How can a helical minibinder grip a surface where acidic side chains and exposed backbone lie among small nonpolar patches? That is the problem posed by this site on a YopX protein domain-containing protein. All structures here are computed, and each effect comes from comparing predicted interfaces, not from measurement.

Target sequence: MYDRTITVFNRSGSEKNGFVWFPTIIDGVDLVVDKGAVMAKTGLSDADKANLHIRYISIEGRPLVEGKSYLLPKEWNAQTYEGKMLSITFNEGHDFFIEGEYPEEVIVEDESIYANGLLSYMKSKYDNVFKINTVGKYNLIPHFEIGGE

Starting binder: MEEEERERERRERQIELYEGMIIYRLPQIIKLLKHLPHADPGTRELILEEIAHLFKRVARNLEKLRELIKEMEKQ

Modelled complex:
Amino acid sequence: MYDRTITVFNRSGSEKNGFVWFPTIIDGVDLVVDKGAVMAKTGLSDADKANLHIRYISIEGRPLVEGKSYLLPKEWNAQTYEGKMLSITFNEGHDFFIEGEYPEEVIVEDESIYANGLLSYMKSKYDNVFKINTVGKYNLIPHFEIGGE
Amino acid sequence: MEEEERERERRERQIELYEGMIIYRLPQIIKLLKHLPHADPGTRELILEEIAHLFKRVARNLEKLRELIKEMEKQ
């Protein structure tokens, strides 16, 4: 059911120069969180996993999410500062999302105020924080399918 | 004196960030509005929902911008 709200954090920069995070609050998403034991051979029984579905609309061949142009991760990282503000990506292994709104921050320009970076801080403070690990884009029923943990 | 100058620069930067969020969000709303008459009924509803959400985001950013400006004027 598309009745949840999440905030995606797009990462710019490098470990050497510092990371800058661009948040986007997305309403009307379908979020399923798999809590508790995982019945797999791996023994990773306590890992929480998320399956996130985000609808998009195509205008003039361009996918839009929350009014922002969707760009592939390398395209997004090549944008100017303003271009990053006007666009969104889902970068596997780098970007993360949280359930709910993150109302206190717009762009996090200096994550060094958080001892181990923004992601670690968010995980320590909130229950539903997921690093993006898979992304699919589907055109027949326009949406993104995002796996997180 | 120099610390006072740095504090003012930090506040001005925060105002610039909120202004940027508003300024760049409005063209996105206008783009969606201009596309609305060309969309099929299903897509039209999605665009209207998106526009409504974007206006809520702008309103919240405007409230924060007002608070920052009031804080700066007290100095």

The 75-residue binder meets the target with two helices. Below, target residues are labelled as such, and all others belong to the binder. Each mutant is made from, and compared with, the best design so far, and its substitutions carry forward only where stated.

## Positions 28 and 50

What do Q28L and E50N do together? Q28, on helix 1, hydrogen-bonds to the backbone of target G67 and L86. E50, on helix 2, bonds to the backbone of target E66 and G67, close to that glutamate's negative charge.

The pair is predicted to be highly advantageous and is kept. L28 nestles against target G67, K68 and L86, N50 retains the bond to target E66, and K31 and L32 gain contacts. Better nonpolar packing and relief of charge repulsion may both contribute.

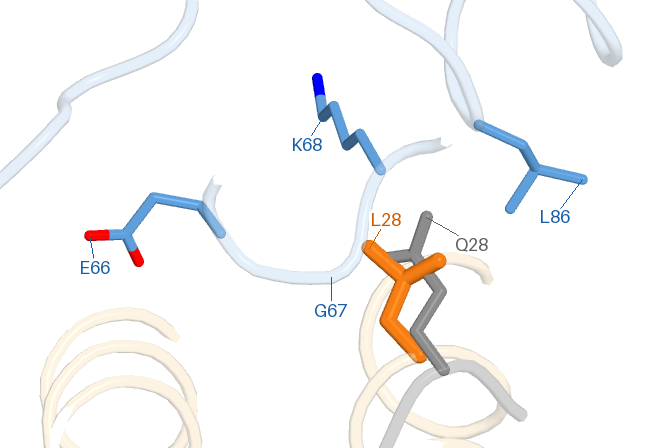
Q28L beside target G67, K68 and L86, with the old side chain gray, the new one orange and target residues blue. Throughout, dashed lines are the polar contacts of just the one model drawn; the discussion ignores those that don't recur across predictions.

## Position 39

How does A39E fare, in a loop where alanine makes no steady target contact?

It is predicted to be severely damaging. E39 only grazes target S58, and K31 loses target L64. Extra negative charge may be unwelcome near an acidic target, but the contacts hardly explain so large an effect.

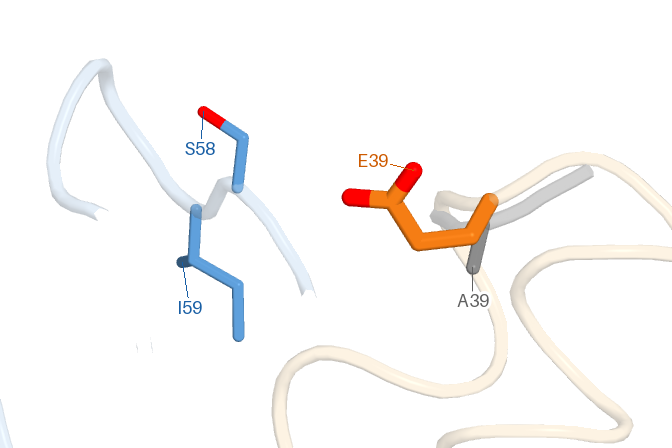
A39E with target S58 and I59.

## Positions 17, 54 and 56

What follows from L17Y, L54F and K56E? L17 rests on target V106, L54 lies against target E66, and K56 forms a salt bridge with target D27.

The combination is predicted to be very damaging, and the binder cannot be placed with confidence. Bulkier rings or the charge reversal could be responsible, but there are no reliable contacts to judge by.

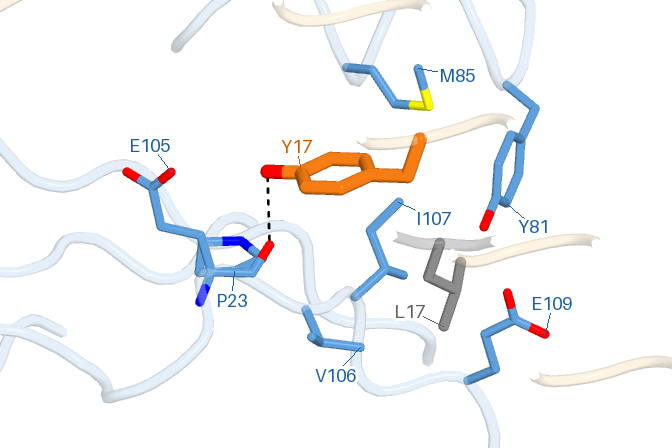
L17Y with target residues including Y81, V106 and E109.

## Positions 17 and 46

What happens with L17Q and L46D? L17 touches target V106, while L46 lies across target R55 and I57.

This mutant is predicted to be strongly damaging. Q17 merely brushes target V106 and I107, D46 keeps only target I57, and K31 and L32 lose their contacts. Polar side chains probably cover these greasy spots poorly, though neither substitution is tested alone.

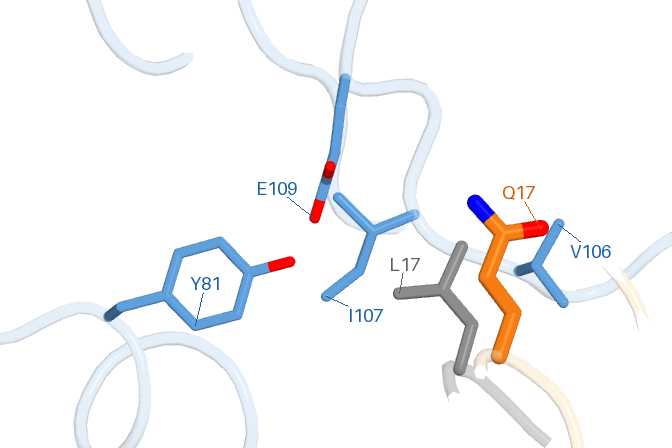
L17Q near target Y81, V106, I107 and E109.

## Positions 14 and 18

What is the effect of Q14M with Y18S? Q14 skims target E104 and V106, whereas Y18 leans on that valine and hydrogen-bonds to the backbone of target E104.

The prediction is that they are severely damaging, with no dependable bound arrangement. Serine is plausibly too short to do either of tyrosine's jobs, although Q14M may share the blame.

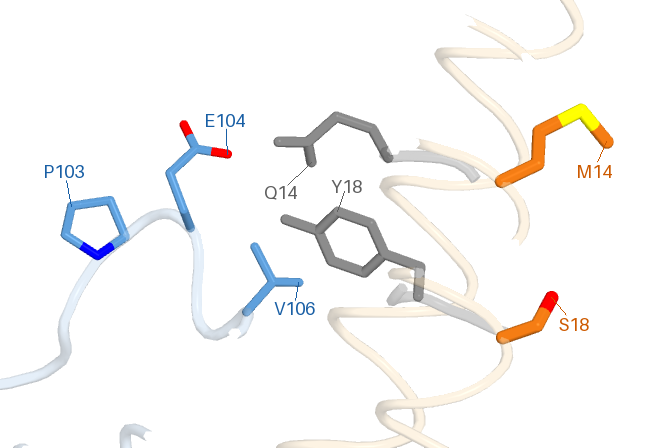
Y18S and Q14M laid onto the earlier design's pose, beside target P103, E104 and V106.

## Position 28

How does the isomer swap L28I compare? L28 sits against target G67, K68 and L86.

It is predicted to be damaging. I28 reaches only target G67, and the neighboring K31 and L32 contacts disappear. Both residues are nonpolar, so shape is the likely issue: isoleucine branches closer to the backbone.

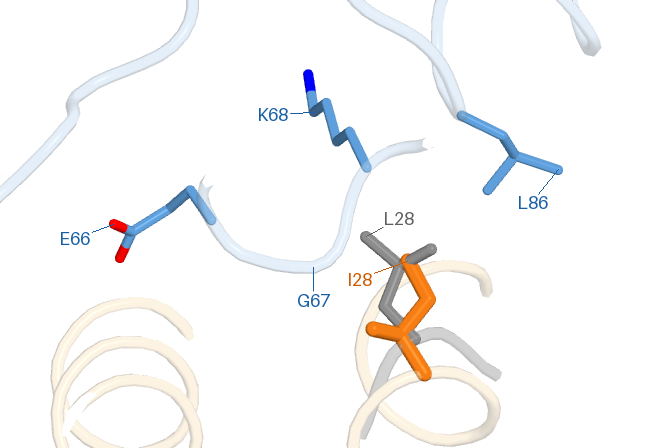
L28I among target E66, G67, K68 and L86.

## Positions 13 and 24

What comes of R13H and Y24R? R13 pairs with target E109, and Y24 spans target E82, M85 and L86.

Together they are predicted to be damaging. H13 loses the salt bridge, R24 misses target E82 despite its opposite charge, and L17 and Y18 leave target V106. This stretch of helix 1 seems to loosen, through either substitution or both.

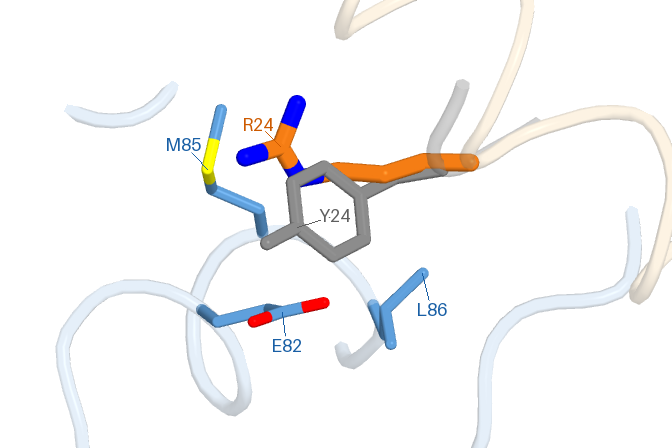
Y24R with target E82, M85 and L86.

## Positions 24, 50 and 53

How do Y24K, N50A and H53R fare? Y24 covers target E82, M85 and L86, N50 bonds to the backbone of target E66, and H53 touches target D27 and hydrogen-bonds to target E66.

The trio is predicted to be highly damaging. K24 retains only target L86, A50 has no steady contact, and R13 and Y18 disengage. R53 forms a salt bridge with target E66, which apparently cannot offset these losses.

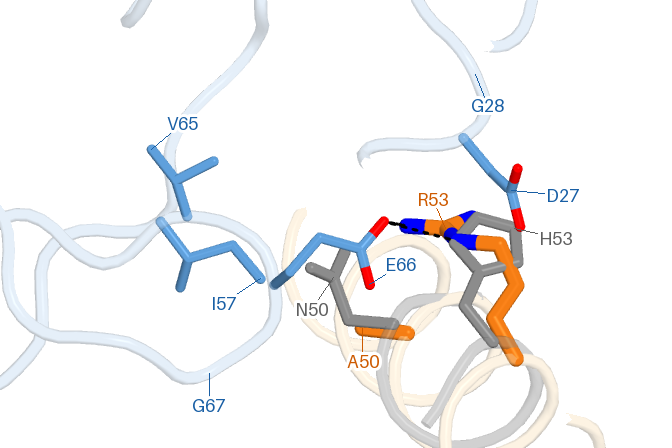
H53R and N50A near target D27, E66 and G67.

## Positions 24 and 28

What about Y24M with L28R? Y24 lies along target E82, M85 and L86, and L28 meets target G67, K68 and L86.

The predicted effect is damaging. M24 gives up target E82. R28 bonds to the backbone of target E66 and pairs with target E105, but leaves target L86 and sits near the positive target K68. R13 and Y18 also detach. Lost packing and repulsion may outweigh the new polar links.

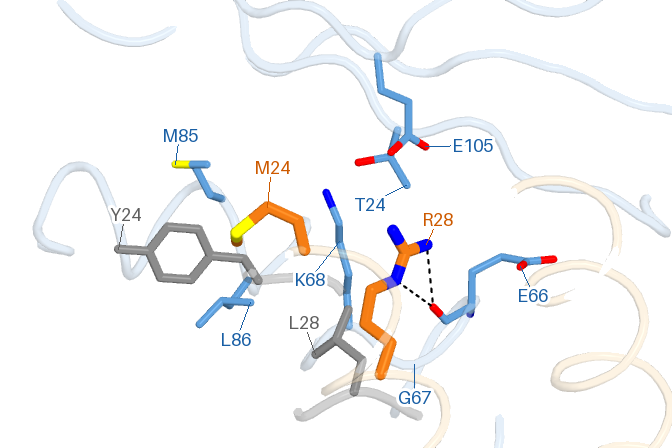
L28R and Y24M with target E66, K68, M85, L86 and E105.

## Position 20

What does G20L do, where glycine scarcely reaches target M85?

It is predicted to be advantageous and carries forward. L20 settles against target M85, with other contacts unchanged. Leucine probably covers nonpolar surface that glycine leaves open, and it also generally favors a helix more than glycine does.

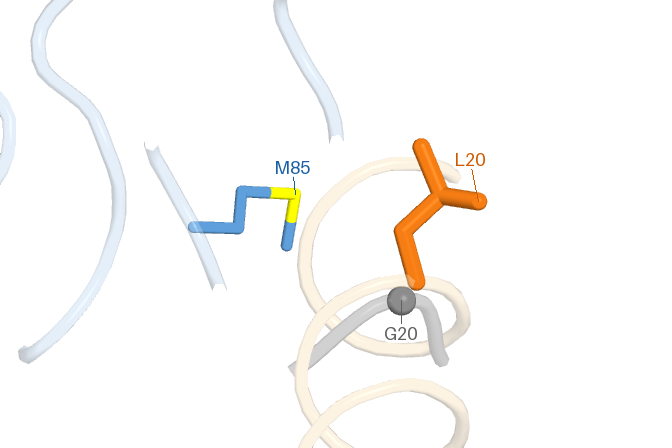
G20L next to target M85.

## Position 53

How does H53R behave alone? H53 lies against target D27 and E66, hydrogen-bonding to the latter.

The substitution is predicted to be damaging. R53 forms salt bridges with both acids, and K31 gains a bond to target S69, but L54, K56 and N61 lose contacts. The longer side chain may compete with its neighbors, so matching charges need not improve a design.

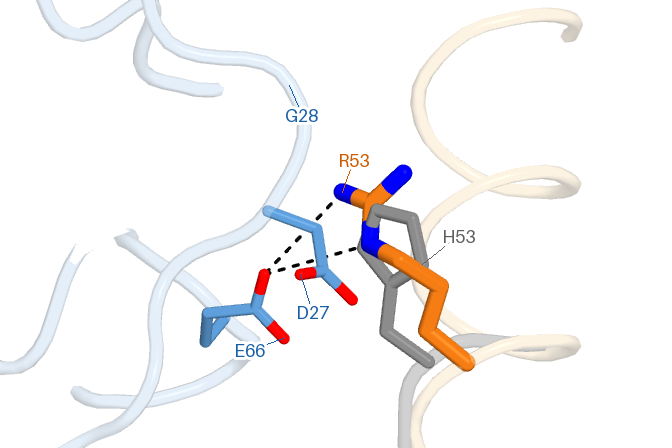
H53R beside target D27, G28 and E66.

## Positions 21, 25 and 35

What results from M21I, R25K and H35Y? M21 touches target E105 and V106, R25 has no steady partner, and H35 rests on target I59.

This mutant is predicted to be advantageous and becomes the best design so far. I21 and Y35 keep the same partners, while K25 gains a salt bridge with target E105. That bridge is a plausible contributor, but altered packing may matter too, and no substitution is isolated.

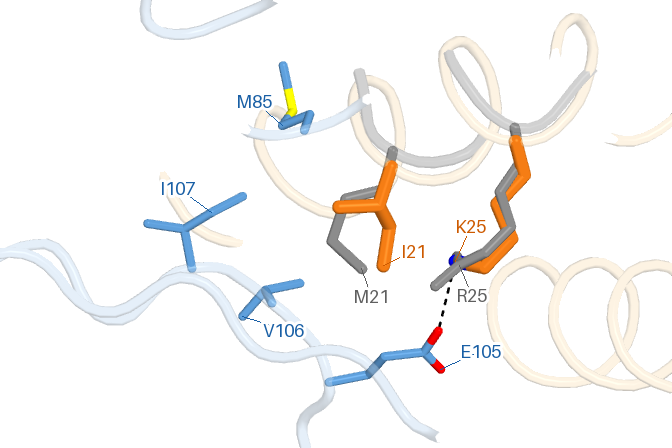
M21I and R25K with target M85, E105, V106 and I107.

## Position 28 again

What does L28T do to the leucine's seat on target G67, K68 and L86?

It is predicted to be severely damaging. T28 keeps only target G67, which K31 and L32 both release. Threonine branches early like isoleucine and is also smaller and more polar, supporting the inference that this spot suits leucine's reach and greasiness.

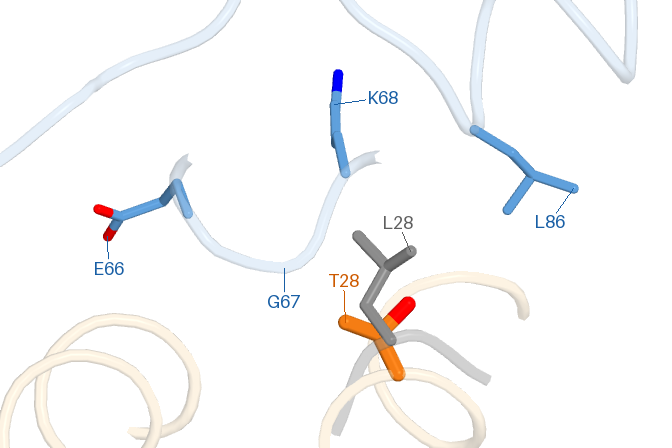
L28T among target E66, G67, K68 and L86.

## Positions 24, 35 and 57

How do Y24H, Y35E and R57Q work out? Y24 covers target E82, M85 and L86, Y35 touches target I59, and R57 pairs with target E101 and E105.

The set is predicted to be damaging. H24 keeps the same partners, as does E35, which now brings its charge near target E60. Q57 trades the salt bridges for hydrogen bonds to target E66 and the backbone of target I25. Poorer charge matching is a reasonable guess.

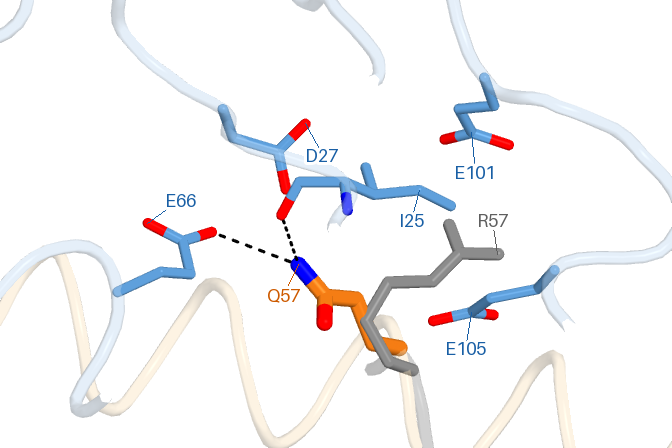
R57Q near target I25, E66, E101 and E105.

## Position 31

What changes with K31W? K31 lies along target L64 and hydrogen-bonds to the backbone of target G67.

The swap is predicted to be very damaging. W31 meets target I59 instead, and L32 loses target G67 amid other rearrangements. The rigid ring probably cannot mimic lysine's flexible stem and hydrogen-bonding tip.

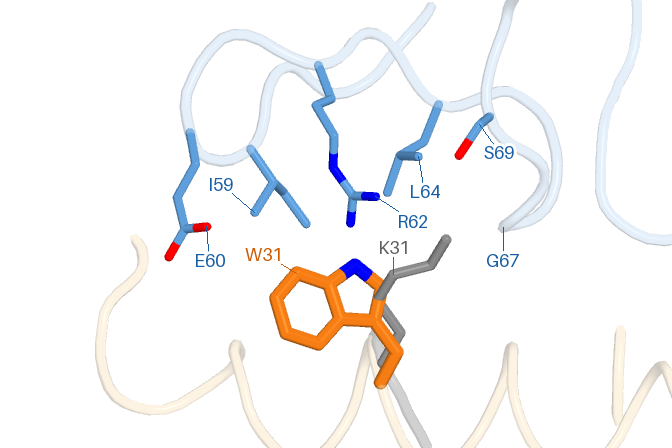
K31W with target I59, L64 and G67.

## Positions 20 and 49

What do L20M and E49M bring? L20 contacts target M85, and E49 forms a salt bridge with target R55.

They are predicted to be tolerated, leaving the design about level, and are not kept. M20 reaches target Y81 and M85, while M49 only brushes target R55. A gain may cancel a loss, or both may matter little.

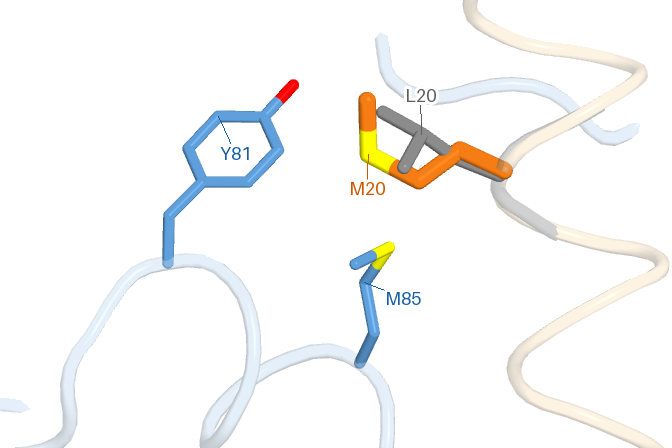
L20M beside target Y81 and M85.

## Positions 18, 47 and 60

Where do Y18L, I47K and R60K lead? Y18 engages target V106 and the backbone of target E104, I47 touches target I57, and R60 pairs with target E101.

The outcome is predicted to be strongly damaging, and the binder shifts. L18 lacks the hydrogen bond, K47 moves to target I59, and K60 keeps its salt bridge, while L20, I21 and K25 lose contacts. Removing tyrosine's hydroxyl or charging a nonpolar contact could drive the movement.

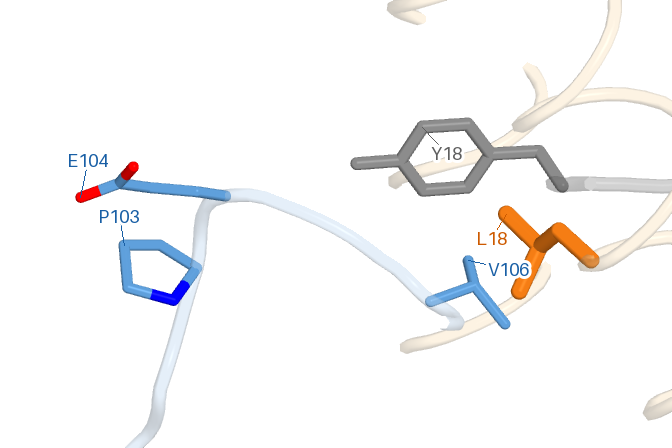
Y18L with target P103, E104 and V106.

## Position 57

What is the consequence of R57N, where arginine forms salt bridges with target E101 and E105?

It is predicted to be damaging. N57 is only just within reach of target I25 and E105, while L20 loses target M85 and L28 loses target L86. As with glutamine earlier, a shorter, neutral side chain seems a poor replacement among these acids.

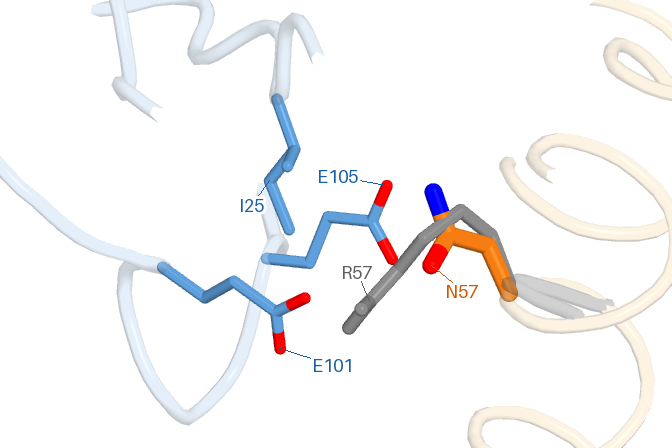
R57N near target I25, E101 and E105.

## What the target wants

The best design overall carries G20L, M21I, R25K, Q28L, H35Y and E50N, a combination predicted to be highly advantageous over the start, with a confidently modelled interface.

Final sequence: MEEEERERERRERQIELYELIIIYKLPLIIKLLKYLPHADPGTRELILENIAHLFKRVARNLEKLRELIKEMEKQ

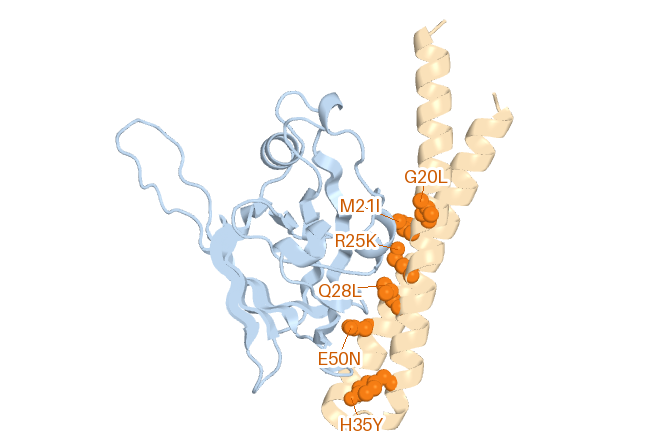
The final complex, with the target pale blue, the binder pale orange and side chains that differ from the start as orange spheres.

Along helix 1, the predictions favor nonpolar side chains of suitable shape: leucine at 28 against target G67, K68 and L86, and leucine, or perhaps methionine, at 20 over target M85. They also favor lysine at 31 for the backbone of target G67 and, on helix 2, histidine at 53 and arginine at 57 among the target's acids.

Evidence from combined substitutions is less direct, but supports tyrosines at 18, 24 and 35, nonpolar residues at 17, 21, 46 and 47, positive charges at 13 and 25, and a neutral hydrogen-bonding residue at 50.

The predictions disfavor early branching at 28, tryptophan at 31, glutamate at 39 and probably other added acids. Extra positive charge is no general remedy: it appears to suit this target only where it leaves neighboring packing and backbone hydrogen bonds intact.